Nanobody substitutions against a catfish fatty-acid binding protein

The target is a lipocalin/cytosolic fatty-acid binding domain-containing protein from Siluroidei.

Target sequence: MEKFIGVWKLVNAENFDEYMKAFGISDEWRNIGHVLKPKMIISQDDDTVVFDVESLVANQKISFKLGEEFQSKTMDGKDCKVTVSLDGDSLIEVSKWDDSESCNVYMIKDGQLIKSMSYEDIVAVRTFEKV

Starting nanobody, numbered sequentially along the chain: DVQLVESGGGLVQAGGSLGLSCAASGTIFEKILMGWYRQAPGKQREMVATSLSEEVAVYADSAKGRFTISRDNAKNTVYLQMNSLKPEDTAVYYCNYAVLYGLVPVLEYWGQGTQVTVSS

Structure prediction before any mutation:
């Protein structure tokens, strides 16, 4: 966990438009999504991990314990169940709703936080630098 | 609850200019989007411009270079300056106020609309 702790600013995104399309995000909201440069603030207090995502238009904070399922919402606002686990050097975030599933893998590479986002056959990669 | 009051519509000749404004009152949220949509007869409502903050905005391709959105957070008011107007800009223009979760509005408010008519 220690290597993920910090303030991270988005610096690159690959294939994110197709990822948003797969969730049914409309053209106008995808345009907004491309303009946003969110910060991801990762912290831990005792056994509680906090992901705090801040942008110009919204702040979203989630708190969880590794391996314990919690309720959240998908990018397109559907209610989902999420489990985050540590697997070697990676954080694995699995979200499930109805018969669907998405997966985000967080890794540190060359001092950057790499978030690989998978849904159906679409993979997007968002890269963050430590502030 | 949020109430939106639009003003500034009317009739203008092609090549002319109009300024729209929309003031929000009631329950005011800290992080919100305010913007302008339009609907021409027989067409679906489309985004024209959306203000993400006083400094950042997104424009439809049809509006780029001709329209400027601006926002005054102290007055909870959004403005749309429309220049070089064309007959195809004729539509009802609606003010939009949105609170997002992710990339989806969880609260959304609309004005009653103001008619903009551009004569050839």
């Amino acid at each position: 966990m220690e290597k993920f702790i910090g303030v991270w600013k988005l610096v690159n995104a690959e294939n994110f438009d197709e990822y948003m399309k797969a969730f049914g995000i409309s053209d106008e909201w995808r345009n907004i999504g491309h303009v946003l440069k969110p910060k991801m603030i990762i912290s831990q207090d005792d056994d509680t991990v906090v992901f705090d995502v801040e942008s110009l238009v919204a702040n979203q904070k989630i708190s969880f314990k590794l391996g314990e399922e919690f309720q959240s919402k998908t990018m397109d606002g559907k209610d989902c169940k999420v489990t985050v686990s540590l697997d070697g050097d990676s954080l694995i975030e699995v979200s499930k709703w109805d018969d669907s599933e998405s997966c985000n893998v967080y890794m540190i590479k060359d001092g950057q936080l790499i978030k690989s986002m998978s849904y159906e056959d679409i993979v997007a990669v968002r890269t963050f630098e430590k502030v | 609850d949020v109430q939106l009051v639009e003003s500034g519509g009317g009739l203008v000749q092609a090549g002319g200019s109009l300024g729209l404004s929309c003031a929000a009152s009631g329950t005011i949220f800290e992080k919100i989007l305010m913007g302008w949509y339009r609907q021409a007869p027989g067409k679906q409502r489309e985004m024209v411009a959306t203000s993400l903050s006083e400094e950042v905005a997104v424009y439809a391709d049809s509006a780029k270079g001709r329209f400027t959105i601006s926002r005054d957070n102290a007055k909870n008011t959004v403005y749309l300056q429309m220049n070089s107007l064309k007959p195809e800009d004729t539509a009802v223009y609606y003010c939009n106020y949105a609170v997002l979760y992710g990339l989806v509005p969880v609260l959304e408010y609309w004005g009653q609309g103001t008619q903009v008519t551009v004569s050839s």

All structures and outcomes here come from computed predictions, not from measurements.

Problem. In the starting binder, Lys31 of CDR1 lies along target residues Leu56 to Asn59, hydrogen-bonding to Asn59 and the Ser55 backbone. Tyr101 of CDR3 rests against the target's Gln60 and Lys73. What does K31R/Y101D do?

Solution. The variant is predicted to bind worse, so the starting design remains the incumbent. Arg31 keeps the Ser55 bond but loses Leu56 and Asn59. Asp101 hydrogen-bonds to Gln60 but leaves Lys73, and a backbone hydrogen bond between binder Leu103 and target Met75 disappears. Either substitution could be responsible.

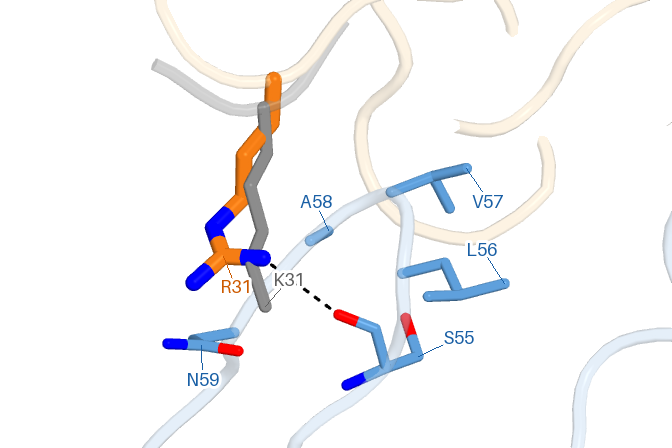
K31R is shown with target Ser55 to Asn59, the old side chain in gray, the new in orange and target residues in blue. Only one of the repeated predictions is pictured each time, with dashes for its possible hydrogen bonds; some don't hold up in repeat predictions, and the text doesn't count them.

Problem. Binder Thr50 in CDR2 grazes target Ile32, while Val104 in CDR3 touches target Asp76. How does T50S/V104T fare?

Solution. Predicted binding is about the same, and the incumbent stays. Ser50 remains marginal, while Thr104 keeps the Asp76 contact and hydrogen-bonds to the target backbone at Met75 and Asp76. Binder Leu52 trades target Ile32 for Leu36 and Leu56, with no evident net benefit.

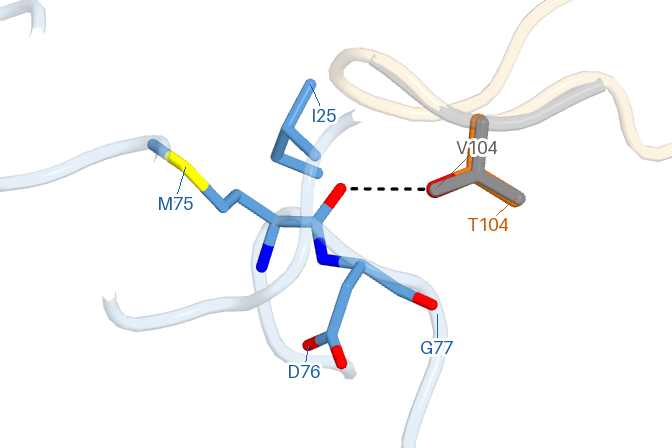
V104T is shown with target Ile25, Met75, Asp76 and Gly77.

Problem. Binder Tyr101 lies against target Gln60 and Lys73. What follows from introducing a positive charge with Y101R?

Solution. The substitution is computed to be neutral and is not kept. Arg101 touches the same residues, suggesting that a long side chain can stand in for the ring.

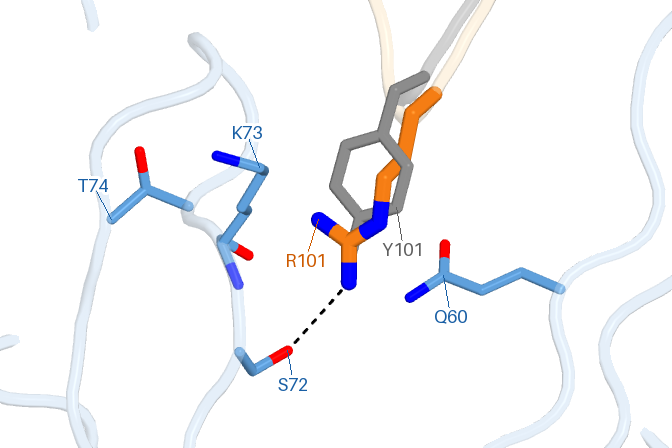
Y101R appears beside target Gln60, Ser72, Lys73 and Thr74.

Problem. Binder Val104 contacts target Asp76. What does V104T do alone?

Solution. Predicted binding hardly moves, so valine stays. Thr104 retains the contact and hydrogen-bonds to the target's Met75 backbone. That bond may only repay the cost of taking the hydroxyl out of water.

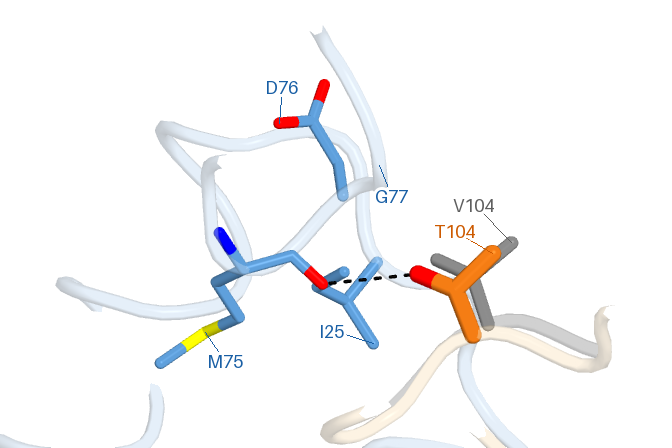
V104T appears near target Ile25 and Met75 to Gly77.

Problem. Y101E puts a negative charge where the binder's tyrosine meets target Gln60 and Lys73. What is the effect?

Solution. The variant is predicted to bind much like the incumbent and is set aside. Glu101 touches Lys73 but loses Gln60. With arginine also tolerated, charge seems to matter little here.

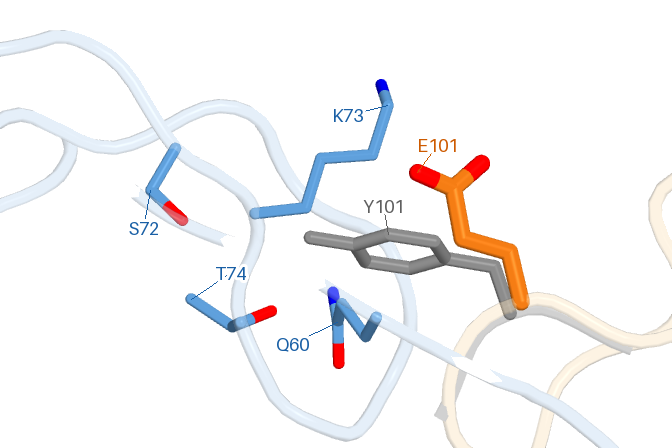
Y101E is shown with target Gln60 and Ser72 to Thr74.

Problem. In CDR3, Leu100 contacts target Trp29 and Val57, while Gly102 only brushes target Gln60 and Met75. How does L100G/G102P compare?

Solution. This pair is computed to be favorable, and the variant becomes the incumbent. Gly100 gives up most of leucine's contact, while Pro102 settles against Gln60 and Met75. Proline may add packing and glycine may let the loop adjust, but their contributions cannot be separated.

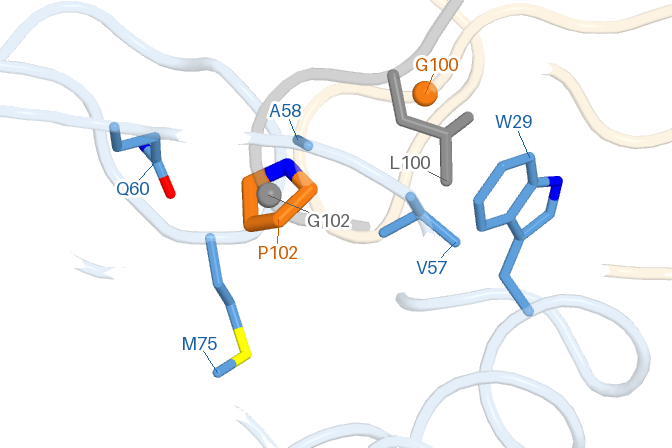
L100G and G102P are shown with target Trp29, Val57, Ala58, Gln60 and Met75.

Problem. Binder Ser53 in CDR2 scarcely reaches target Leu56, and Leu103 in CDR3 nestles among target Met20, Ile25 and Met75. What happens with S53D/L103E?

Solution. The variant is predicted to bind far worse and is dropped. It cannot be placed reliably on the target, so its contacts are unknown. Burying glutamate among hydrophobic side chains is a plausible cause, though Asp53 may contribute.

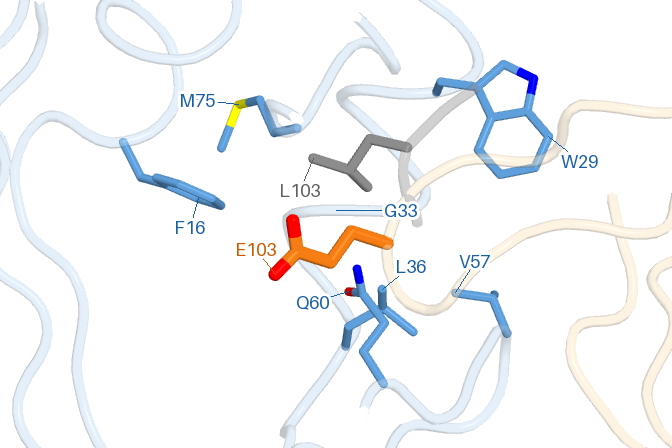
L103E is drawn on the incumbent's pose with target residues including Phe16, Trp29, Val57 and Met75.

Problem. Binder Pro102 sits against target Gln60 and Met75. What does P102N bring?

Solution. The variant is predicted to bind better and takes over as incumbent. Asn102 keeps Met75 and hydrogen-bonds to the target's Thr74 backbone, while binder Leu103 regains its backbone bond with Met75. Releasing proline's constraint may help the loop fit this stretch of target.

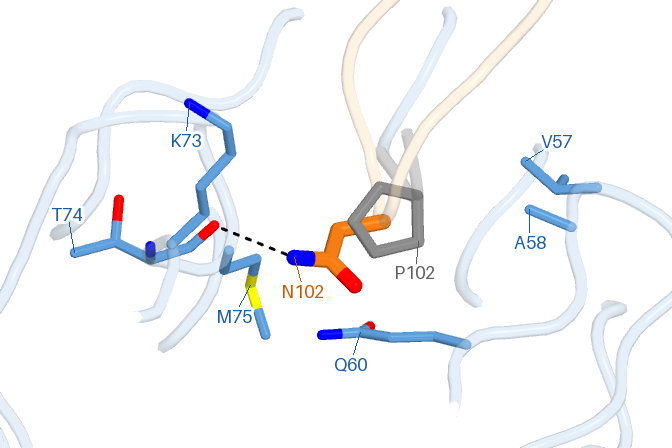
P102N is shown with target Val57, Ala58, Gln60 and Lys73 to Met75.

Problem. Binder Asn102 touches target Met75 and bonds to the Thr74 backbone. How does N102D fare?

Solution. Computed binding is essentially unchanged, and asparagine stays. Asp102 keeps Met75 but loses the bond, while binder Tyr101 gains target Gly77. The Thr74 bond therefore appears dispensable.

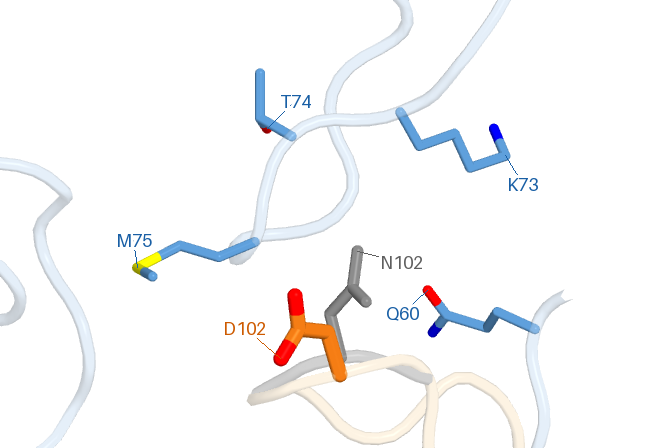
N102D appears beside target Gln60, Lys73, Thr74 and Met75.

Problem. Pro105 in CDR3 leans on Trp29 in a target helix. What is the effect of P105L?

Solution. The substitution is computed to be unfavorable, so proline remains. Leu105 still touches Trp29, and the contacts alone do not explain the loss. Proline may brace the loop or fit the aromatic ring more closely.

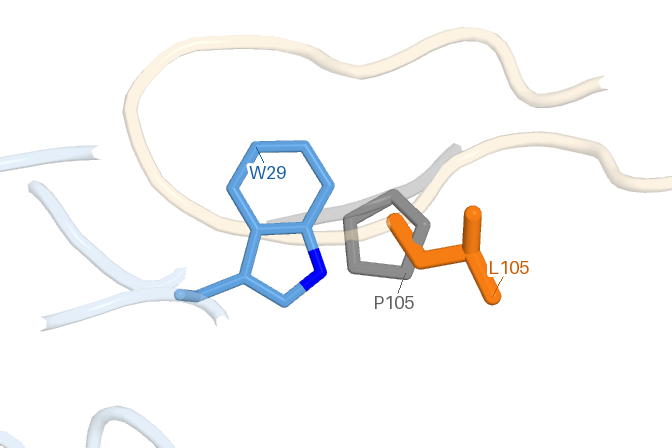
P105L is shown with target Trp29.

Problem. Binder Lys31 runs along target Val57 and Ala58, hydrogen-bonding to Asn59 and the Ser55 backbone. What does K31D do?

Solution. This variant is predicted to bind far worse, and lysine is retained. Asp31 loses both bonds and only skims target Leu56, Val57 and Asn59. Aspartate probably fails because it is short and cannot donate hydrogen bonds as lysine does.

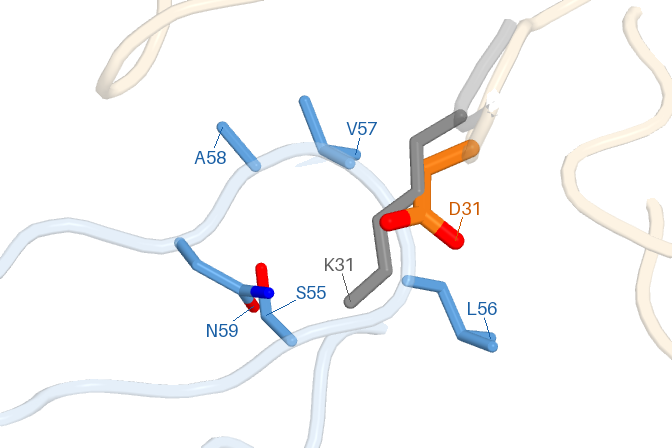
K31D appears alongside target Ser55 to Asn59.

Problem. Binder Val104 rests on target Asp76. How does the larger side chain of V104I compare?

Solution. No real difference in binding is predicted, so the incumbent stands. Ile104 touches the same residue, and its extra carbon apparently finds nothing new.

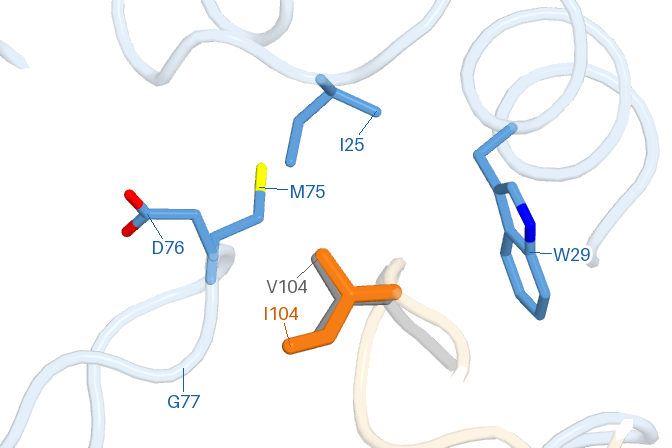
V104I is shown with target Ile25, Trp29 and Met75 to Gly77.

Problem. Binder Tyr101 still meets target Gln60 and Lys73. What comes of enlarging the ring with Y101W?

Solution. The substitution is computed to be neutral and is not adopted. Trp101 keeps both contacts and adds target Thr74, while binder Asn102 loses its bond to that residue. The changes may cancel, or both may matter little.

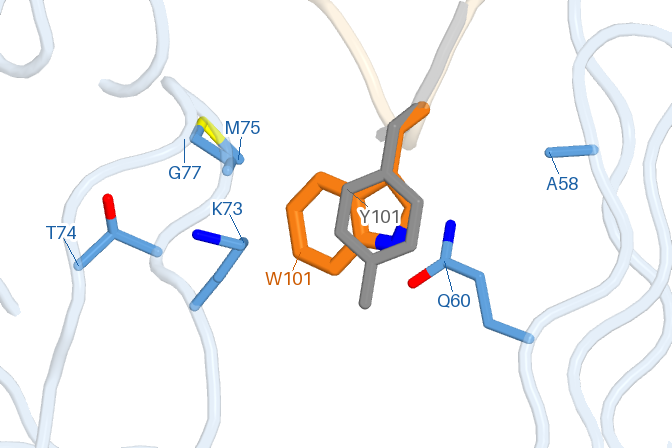
Y101W appears with target Ala58, Gln60, Lys73 to Met75 and Gly77.

Problem. Binder Gly100 makes only glancing contact with target Trp29, Val57 and Ala58. What does G100A do?

Solution. Predicted binding stays level, and glycine is kept. Ala100 reaches Trp29 and binder Tyr101 bonds to the target's Lys73 backbone, but binder Asn102 and Leu103 lose their bonds to target Thr74 and Met75. The loop seems to exchange one set of interactions for a comparable one.

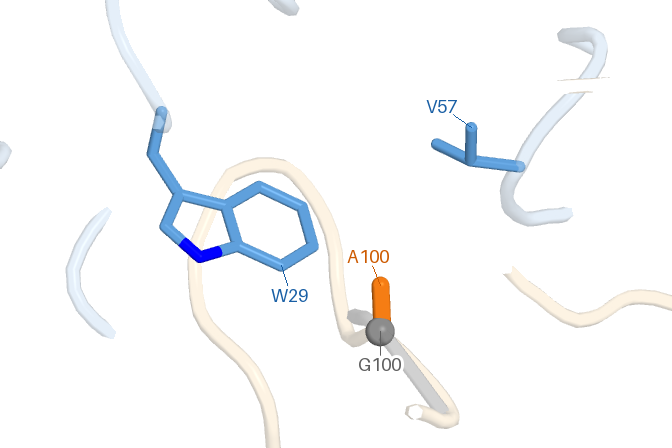
G100A is shown with target Trp29 and Val57.

Problem. Binder Leu103 lies among target Met20, Ile25 and Met75, sharing a backbone hydrogen bond with Met75. How does L103V fare?

Solution. The variant is predicted to bind better and becomes the incumbent. Val103 keeps those neighbors without the backbone bond. Binder Asn102 loses its bond to target Thr74, and binder Tyr101 gains target Gly77. The contacts do not clearly explain the gain, though a compact, branched side chain may fit more comfortably.

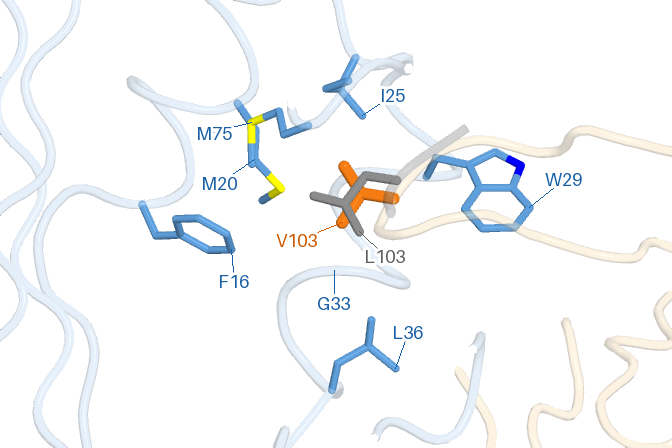
L103V is shown among target residues including Phe16, Met20, Ile25 and Met75.

The best design overall carries L100G/G102N/L103V and is predicted to bind far better than the start, with a confidently modelled interface.

Final sequence: DVQLVESGGGLVQAGGSLGLSCAASGTIFEKILMGWYRQAPGKQREMVATSLSEEVAVYADSAKGRFTISRDNAKNTVYLQMNSLKPEDTAVYYCNYAVGYNVVPVLEYWGQGTQVTVSS

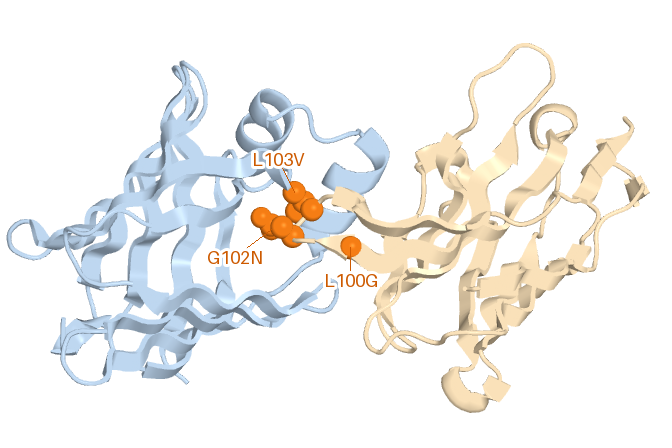
The final complex shows the target in pale blue, the binder in pale orange and side chains that differ from the start as orange spheres.

Against this target, the predictions favor a long hydrogen-bond donor, lysine, at binder position 31 to reach target Ser55 and Asn59. In CDR3 they favor a compact hydrophobic valine at 103 against target Met20, Ile25 and Met75, proline at 105 against Trp29, and asparagine or aspartate at 102 beside Met75, accompanied by glycine or alanine at 100. Binder Leu33, Leu52, Val56 and Val58 cover a hydrophobic target surface formed by Trp29, Ile32, Val35, Leu56 and Val57, and framework Met47 meets target Glu28, although no variant tests these positions.

Binder positions 101 and 104 tolerate several side chains, and extra contacts or hydrogen bonds there bring no predicted gain. The predictions argue against aspartate at 31 and leucine at 105, and against the pairs K31R/Y101D and S53D/L103E, the latter probably because it puts a charge into a hydrophobic site.